# Fitting a minibinder to a PemK/MazF family toxin

How can a small helical protein hold on to a surface that is partly oily and partly charged? The site on this bacterial type II toxin-antitoxin system toxin mixes leucine and isoleucine with glutamines, lysines, arginine and aspartates. A binder must cover the nonpolar patches without stranding polar groups away from water.

Target sequence: MSYKRGDVILVRYPSSDLRTYKKRPALIVQSDDISTGVPQRIVALITSNLSRTGATRVPIQKDSDVGQQMGLLKDSVVVADNLATVVDREVDRKIGACPVMDRVDAALRRALGL

Starting 65-residue binder: MSEKEKLIENFLREVREILKDPKGKKKAFELMKEFRKEYEKRFGGLEDDPLFYAARLKFIELLNS

Structure prediction before any mutation:
Amino acid sequence: MSYKRGDVILVRYPSSDLRTYKKRPALIVQSDDISTGVPQRIVALITSNLSRTGATRVPIQKDSDVGQQMGLLKDSVVVADNLATVVDREVDRKIGACPVMDRVDAALRRALGL
Amino acid sequence: MSEKEKLIENFLREVREILKDPKGKKKAFELMKEFRKEYEKRFGGLEDDPLFYAARLKFIELLNS
Repeated sequence: MSYKRGDVILVRYPSSDLRTYKKRPALIVQSDDISTGVPQRIVALITSNLSRTGATRVPIQKDSDVGQQMGLLKDSVVVADNLATVVDREVDRKIGACPVMDRVDAALRRALGL
Repeated sequence: MSEKEKLIENFLREVREILKDPKGKKKAFELMKEFRKEYEKRFGGLEDDPLFYAARLKFIELLNS
């Protein structure tokens, strides 16, 4: 299965006991037009920590039409200033797609000074 | 067919019917919300349930078809 910009994925990361892993949602923001030659992609992290706000944060309610399309289980925030590279083997599955990439794009431009 | 699969199939059937009306998207989102509540009540936590995630992805596919 190939992933595209705007897909919401679950990414595996090790638990604190190093015997299992936990999963967290992330939003693919890498351009579909780029071939880097490596099996990885740029994501914006999604958190359920709602205590901060700002121009680089896009809040999403889990029961809104947007949150349902994104596959979110908790009220969440797309954190455009928290970007990571995820290798393909760390991806657990696609859980949805973001229908408001225009809002994410605005947040990314603010985070990156573009 | 498991009880989870029966509930999912009934939900998706209802979504397909509602989406025959071009104005049905709002009702489909309400059905998804109610389906999630019923599913969680009957089967517990959603985070470790691949059938629930697959149902949601199918719902999204129907919305965009």

All structures and outcomes here are computed predictions, not laboratory measurements.

Initially, the binder's helix 2 faces target Asp63, Asp65 and Gln68, while its helix 3 reaches target Gln69 and the strand residues Leu10, Arg93, Lys94 and Ile95. Each trial is made from, and compared with, the best design so far, called the working design. Mutations are always in the binder, and target residues are labelled as such.

## Trial 1: p.Ile60Leu

In helix 3, p.Ile60Leu is expected to hurt. Isoleucine rests against target Gln69, whereas the leucine variant cannot be placed reliably on the target. The two residues differ only in branching, so shape may matter here. Ile60 stays.

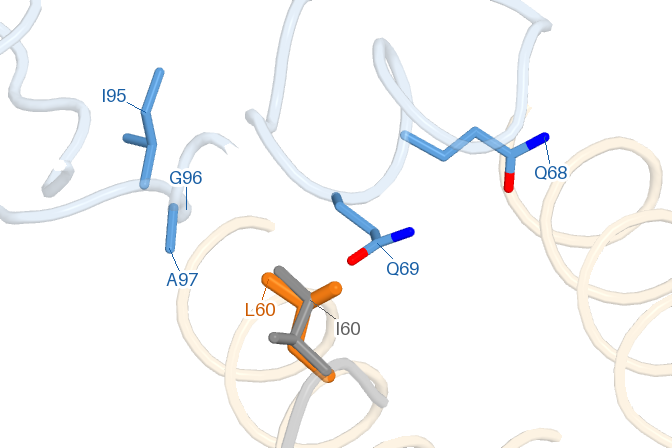
Binder p.Ile60Leu near target Gln69 and Ile95, with the old side chain gray, the new one orange and target residues blue. Each close-up shows one of several predicted models, with close polar atoms joined by dashes; the discussion ignores those that don't recur across predictions.

## Trial 2: p.Ala54Asp

The helix 3 mutation p.Ala54Asp brings a large predicted gain and enters the working design. Neither residue makes a lasting contact with the target, so contacts do not explain it. One possibility is longer-range attraction between the new negative charge and the target's basic strand residues.

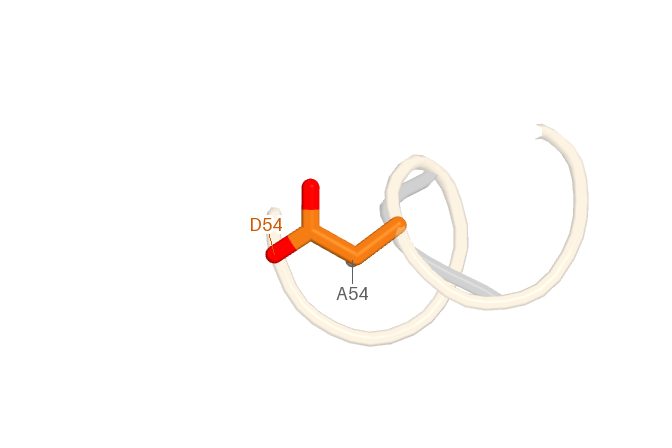
Binder p.Ala54Asp, with no target residue close enough to draw.

## Trial 3: p.Arg56Met

With p.Arg56Met, also in helix 3, the predicted loss is large. Arginine hydrogen-bonds to the backbone of target Gly71 and Leu72. Methionine still touches target Gly71, but its side chain has no donor for the loop's carbonyls, a likely cause of the loss. Binder Arg36 also lets go of target Lys62 and Leu73. Arg56 is retained.

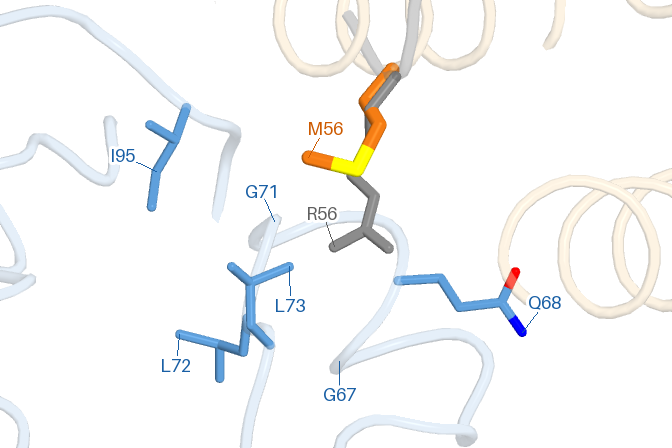
Binder p.Arg56Met beside target Gly71, Leu72 and Leu73.

## Trial 4: p.Leu63Gln

Near the end of helix 3, p.Leu63Gln is expected to hurt badly and is dropped. Leucine only grazes target Gln69, yet glutamine leaves the binding mode uncertain. So light a contact hardly explains this; leucine may also support the binder's own fold.

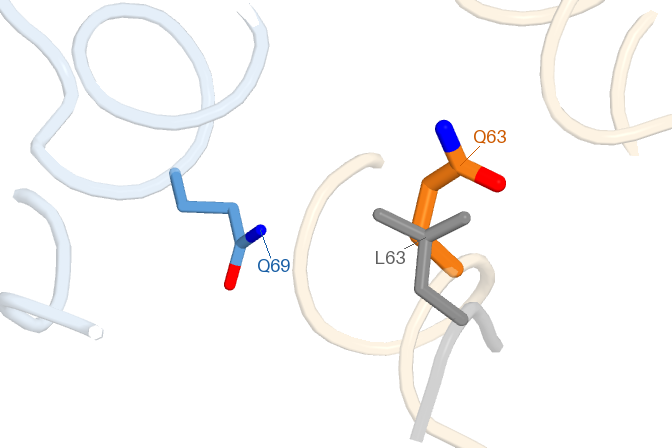
Binder p.Leu63Gln next to target Gln69.

## Trial 5: p.Phe59Trp

A predicted gain follows p.Phe59Trp in helix 3, and the mutation is carried forward. Phenylalanine has no persistent target contact, while tryptophan lies against target Gln68 and Gln69. The larger ring probably helps by reaching these helix residues, offering their amides a broad, flat face. Binder Lys33 shifts from target Asp63 to a backbone hydrogen bond with target Gln68, which binder Phe29 stops leaning on.

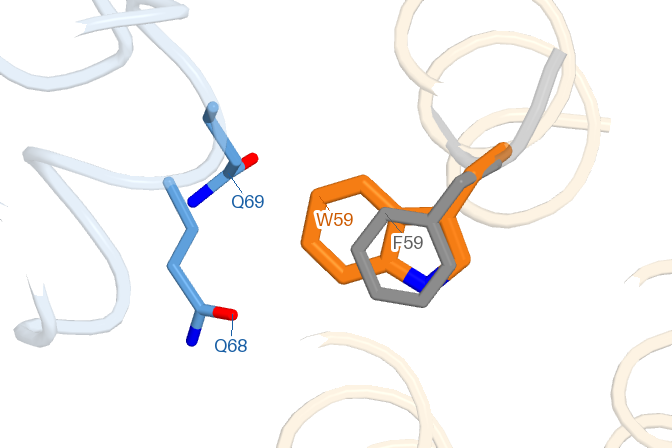
Binder p.Phe59Trp with target Gln68 and Gln69.

## Trial 6: p.Arg36Asp

Reversing a helix 2 charge with p.Arg36Asp produces a large predicted loss. Arginine lies along target Lys62 and Leu73 and hydrogen-bonds to the backbone of target Leu72 and Leu73. Aspartate bonds to target Gln68 instead, and binder Arg56 also turns from the loop to that glutamine. A short acid seems poorly suited to a loop presenting carbonyls and target Asp63. Arg36 remains.

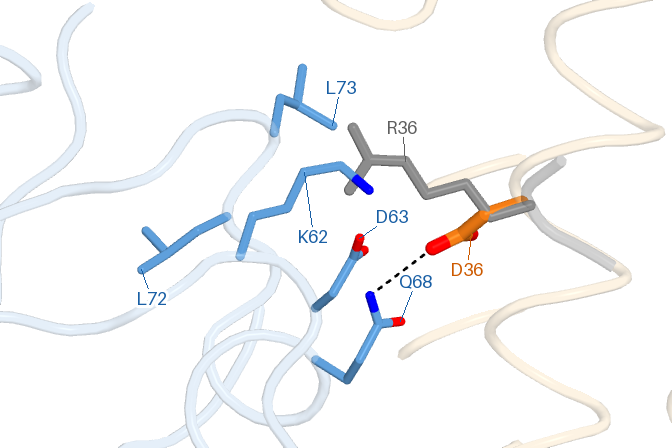
Binder p.Arg36Asp among target Lys62, Asp63, Gln68, Leu72 and Leu73.

## Trial 7: p.Phe29Tyr

Adding a hydroxyl in helix 2 through p.Phe29Tyr is expected to hurt. Tyrosine keeps phenylalanine's contacts with target Asp65 and Gln69, touches target Gln68 and hydrogen-bonds to target Gln69. However, binder Trp59 loses target Gln69, and binder Lys33 loses its bond to target Gln68. The new bond apparently does not repay the disturbance, so Phe29 stays.

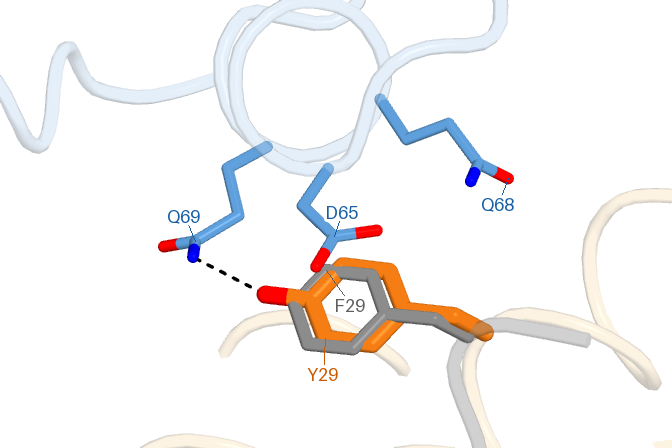
Binder p.Phe29Tyr facing target Asp65, Gln68 and Gln69.

## Trial 8: p.Arg36Phe, p.Leu57Ile and p.Trp59Leu

Together, p.Arg36Phe, p.Leu57Ile and p.Trp59Leu give a large predicted loss and are discarded. The original residues engage the target loop around Leu73, target Lys94 and Ile95, and target Gln68 and Gln69, respectively. The variant yields no dependable complex, and the blame cannot be assigned to any one mutation.

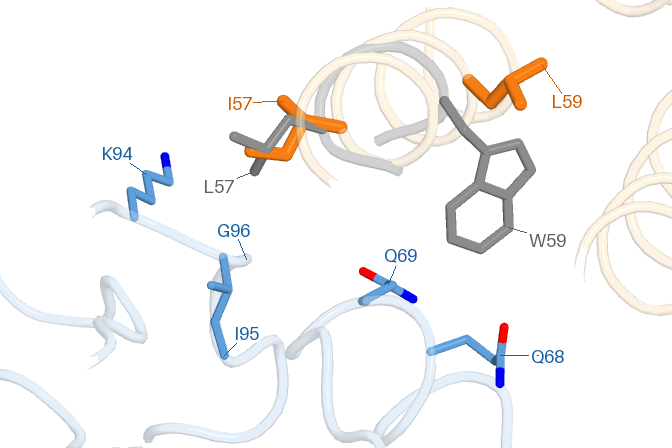
Binder p.Leu57Ile and p.Trp59Leu near target Gln68, Gln69, Lys94 and Ile95.

## Trial 9: p.Phe29Ile, p.Tyr53Phe and p.Asp54Ser

The combination of p.Phe29Ile, p.Tyr53Phe and p.Asp54Ser is expected to hurt greatly. It removes the ring against target Asp65 and Gln69, the hydroxyl of a tyrosine spanning target Leu10, Leu73, Arg93 and Ile95, and an acid just within reach of target Arg93. The variant's placement is too uncertain to say which matters, and none is kept.

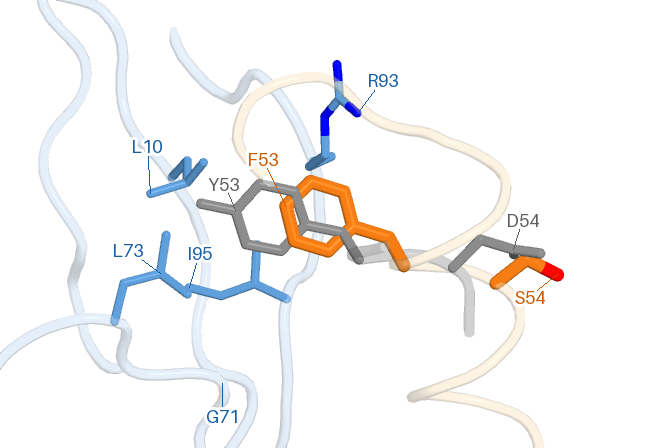
Binder p.Tyr53Phe and p.Asp54Ser near target Leu10, Leu73, Arg93 and Ile95.

## Trial 10: p.Asp48Asn

In the loop before helix 3, p.Asp48Asn is predicted to be neutral. Aspartate brushes target Lys23, and the uncharged asparagine settles on no partner. This peripheral charge seems to contribute little at present, and the working design is unchanged.

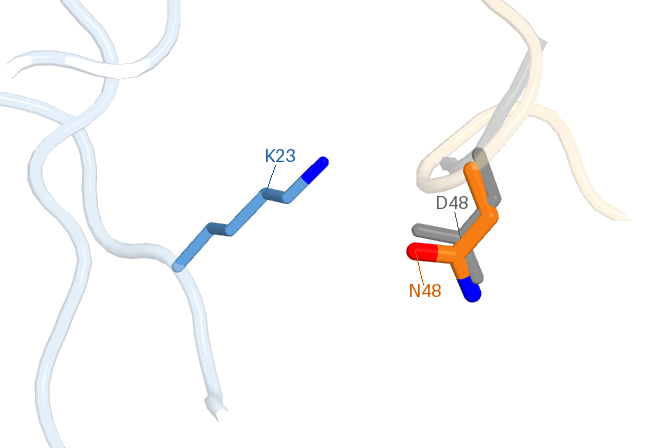
Binder p.Asp48Asn near target Lys23.

## Trial 11: p.Arg36Phe, p.Tyr53Leu and p.Ile60Gln

Combining p.Arg36Phe, p.Tyr53Leu and p.Ile60Gln leads to a predicted loss. Phe36 touches target Lys62, Gln68 and Leu73 but lacks arginine's bonds to the loop backbone. Leu53 keeps target Arg93 while giving up target Leu10, Leu73 and Ile95. Gln60 adds hydrogen bonds to the backbone of target Gln68, Gln69 and Ile95, and salt bridges form from binder Lys33 to target Asp65 and from binder Asp54 to target Arg93.

These polar additions may not offset the lost loop bonds and nonpolar cover, though the mutations cannot be judged separately. The set is left behind.

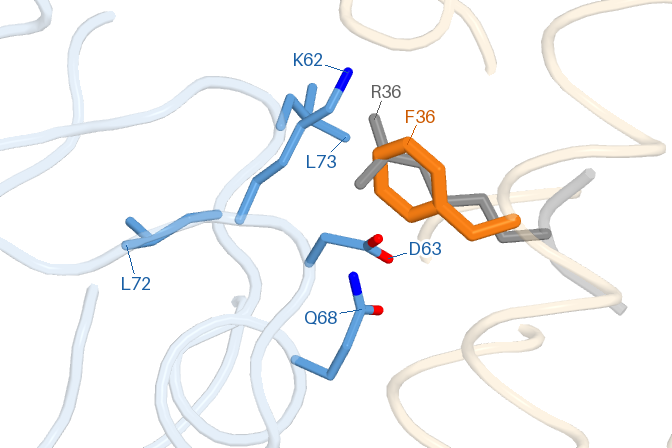
Binder p.Arg36Phe among target Lys62, Asp63, Gln68, Leu72 and Leu73.

## Trial 12: p.Arg36Lys

The charge-preserving p.Arg36Lys is expected to hurt. Lysine gives up the bonds to the backbone of target Leu72 and Leu73, forming a salt bridge with target Asp63 close to the like charge of target Lys62. As with aspartate, the loss may reflect the absence of arginine's reach and broad guanidinium group. Positive charge alone appears insufficient, and Arg36 is kept.

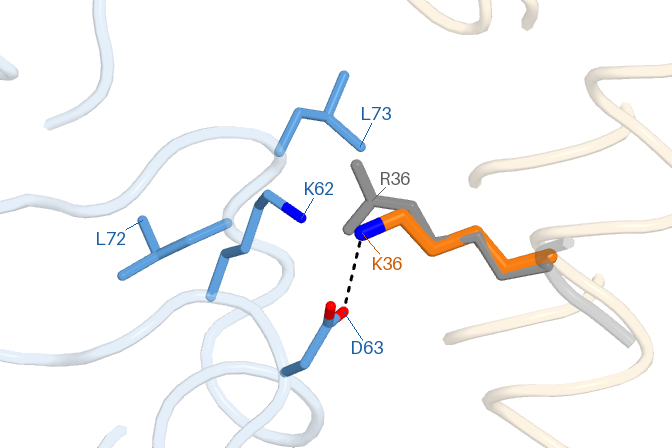
Binder p.Arg36Lys with target Lys62, Asp63, Leu72 and Leu73.

## Trial 13: p.Leu57Arg

For p.Leu57Arg in helix 3, the prediction is a large loss. Leucine nestles against target Lys94 and Ile95, whereas arginine holds no consistent contact, although binder Phe52 now meets target Leu73. A charged group probably suits this nonpolar contact poorly, especially beside basic residues. Leu57 remains.

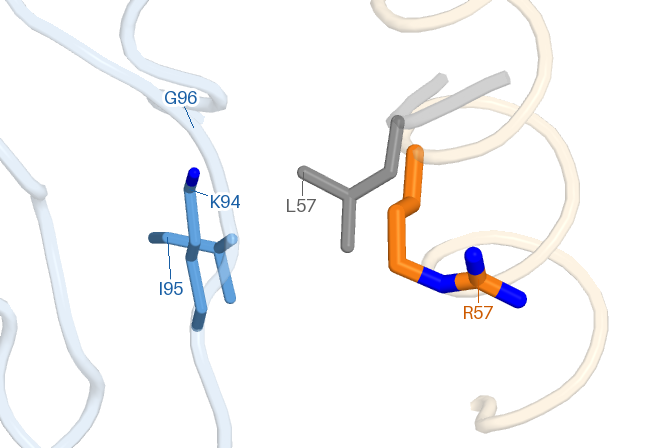
Binder p.Leu57Arg beside target Lys94, Ile95 and Gly96.

## Trial 14: p.Asp54Lys, p.Leu57Glu and p.Leu63Phe

Introducing p.Asp54Lys, p.Leu57Glu and p.Leu63Phe together is expected to hurt severely, and the variant is set aside. No trustworthy binding mode emerges. A positive charge near target Arg93, an acid replacing leucine against target Ile95, and extra bulk by target Gln69 are all plausible causes, but none is isolated.

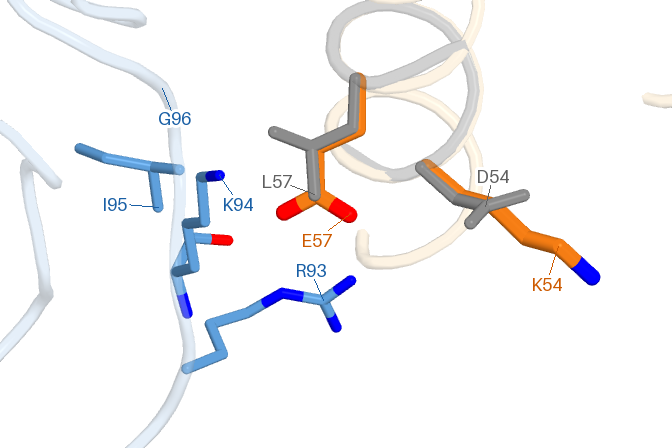
Binder p.Leu57Glu and p.Asp54Lys, overlaid on the earlier design's pose, near target Arg93, Lys94 and Ile95.

## Trial 15: p.Ile60Leu

This time p.Ile60Leu gives a predicted gain and joins the working design. Leucine keeps isoleucine's contact with target Gln69 and extends to target Gly96 and Ala97 on the strand. Since the same mutation's predicted loss in trial 1, the binder has acquired Asp54 and Trp59, which may settle helix 3 where leucine's shape can fit. A mutation's value can depend on its background.

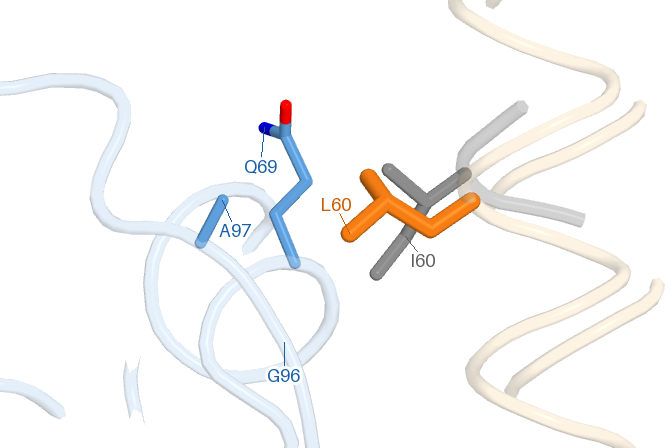
Binder p.Ile60Leu with target Gln69, Gly96 and Ala97.

## Trial 16: p.Lys26Ser

In helix 2, p.Lys26Ser makes little predicted difference and is not adopted. Neither side chain engages the target consistently, which may explain the tolerance. Binder Phe29 and Lys33 regain contact with target Gln68 and Asp63, respectively, without evident benefit.

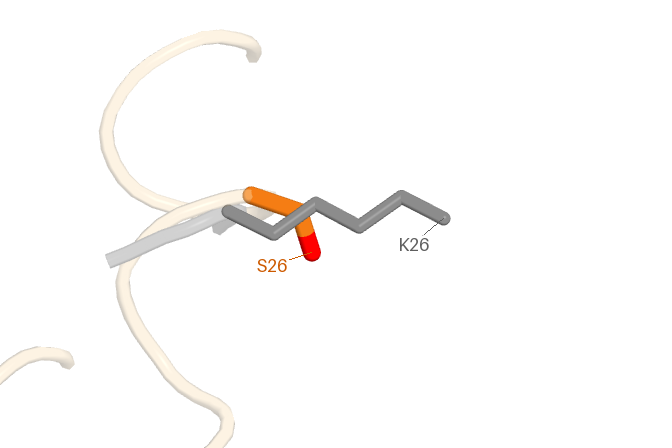
Binder p.Lys26Ser, with no target residue near enough to show.

## Trial 17: p.Glu30Ala, p.Met32Asn and p.Pro50Thr

As a group, p.Glu30Ala, p.Met32Asn and p.Pro50Thr are expected to help, and all are kept. In helix 2, position 30 stays clear of the target, while Asn32 preserves methionine's contact with target Gln68 and adds a hydrogen bond. In helix 3, threonine, like proline, only skims target Arg93.

Binder Phe29 gains a backbone hydrogen bond to target Gln68, while binder Arg36 loses its bonds to the loop backbone, so those are evidently not indispensable. Better pairing around target Gln68 may explain the gain, but no single mutation can be credited.

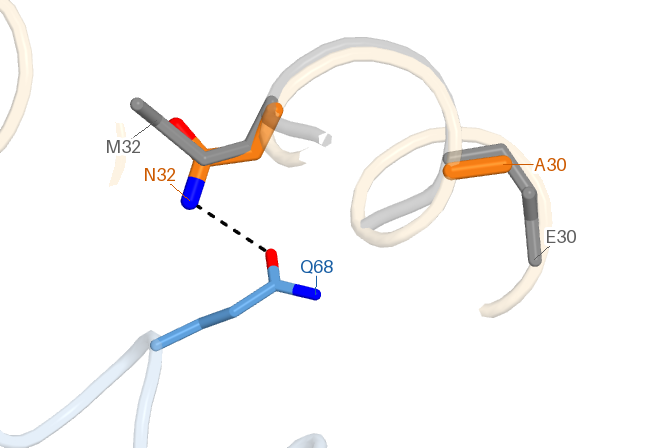
Binder p.Met32Asn and p.Glu30Ala, shown with target Gln68.

## The resulting design

The best design overall carries p.Glu30Ala, p.Met32Asn, p.Pro50Thr, p.Ala54Asp, p.Phe59Trp and p.Ile60Leu. Its interface is modelled with confidence, and its predicted gain over the start is large.

Final binder sequence: MSEKEKLIENFLREVREILKDPKGKKKAFALNKEFRKEYEKRFGGLEDDTLFYDARLKWLELLNS

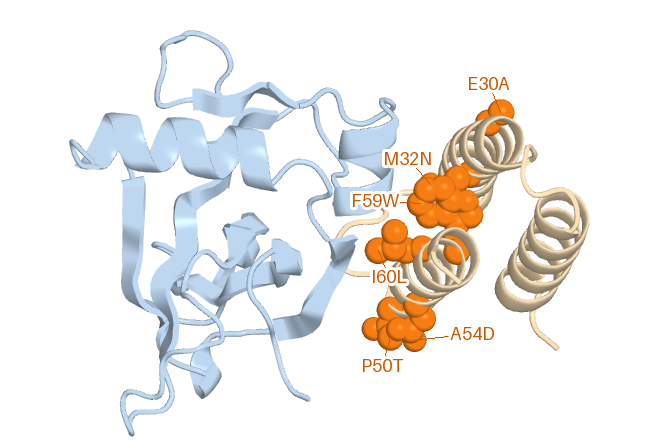
The final complex, with the target pale blue, the binder pale orange and side chains that differ from the start as orange spheres.

## What this target wants from a binder

Around target Gln68 and Gln69, the predictions favor close cover from binder Phe29, a large ring at 59, and leucines at 60 and 63. Leu60 is favored only with Asp54 and Trp59 present, and the hydrogen-bonding Asn32 is supported only as part of a group.

Along the target strands, they favor nonpolar Leu57 against target Lys94 and Ile95, and an acid at binder position 54, which ultimately forms a salt bridge with target Arg93. Binder Tyr53 spans the nonpolar patch of target Leu10, Leu73 and Ile95, though it is never tested alone.

Near the target loops, they favor arginine at binder positions 36 and 56. Both choices rest on earlier trials: in the final model, Arg36 pairs with target Asp63 and Arg56 has no persistent target contact.

The predictions argue against aspartate or lysine at binder position 36, methionine at 56, arginine at 57, glutamine at 63 and tyrosine at 29. An added hydrogen bond or salt bridge is not expected to be enough when it displaces a better-fitting arrangement.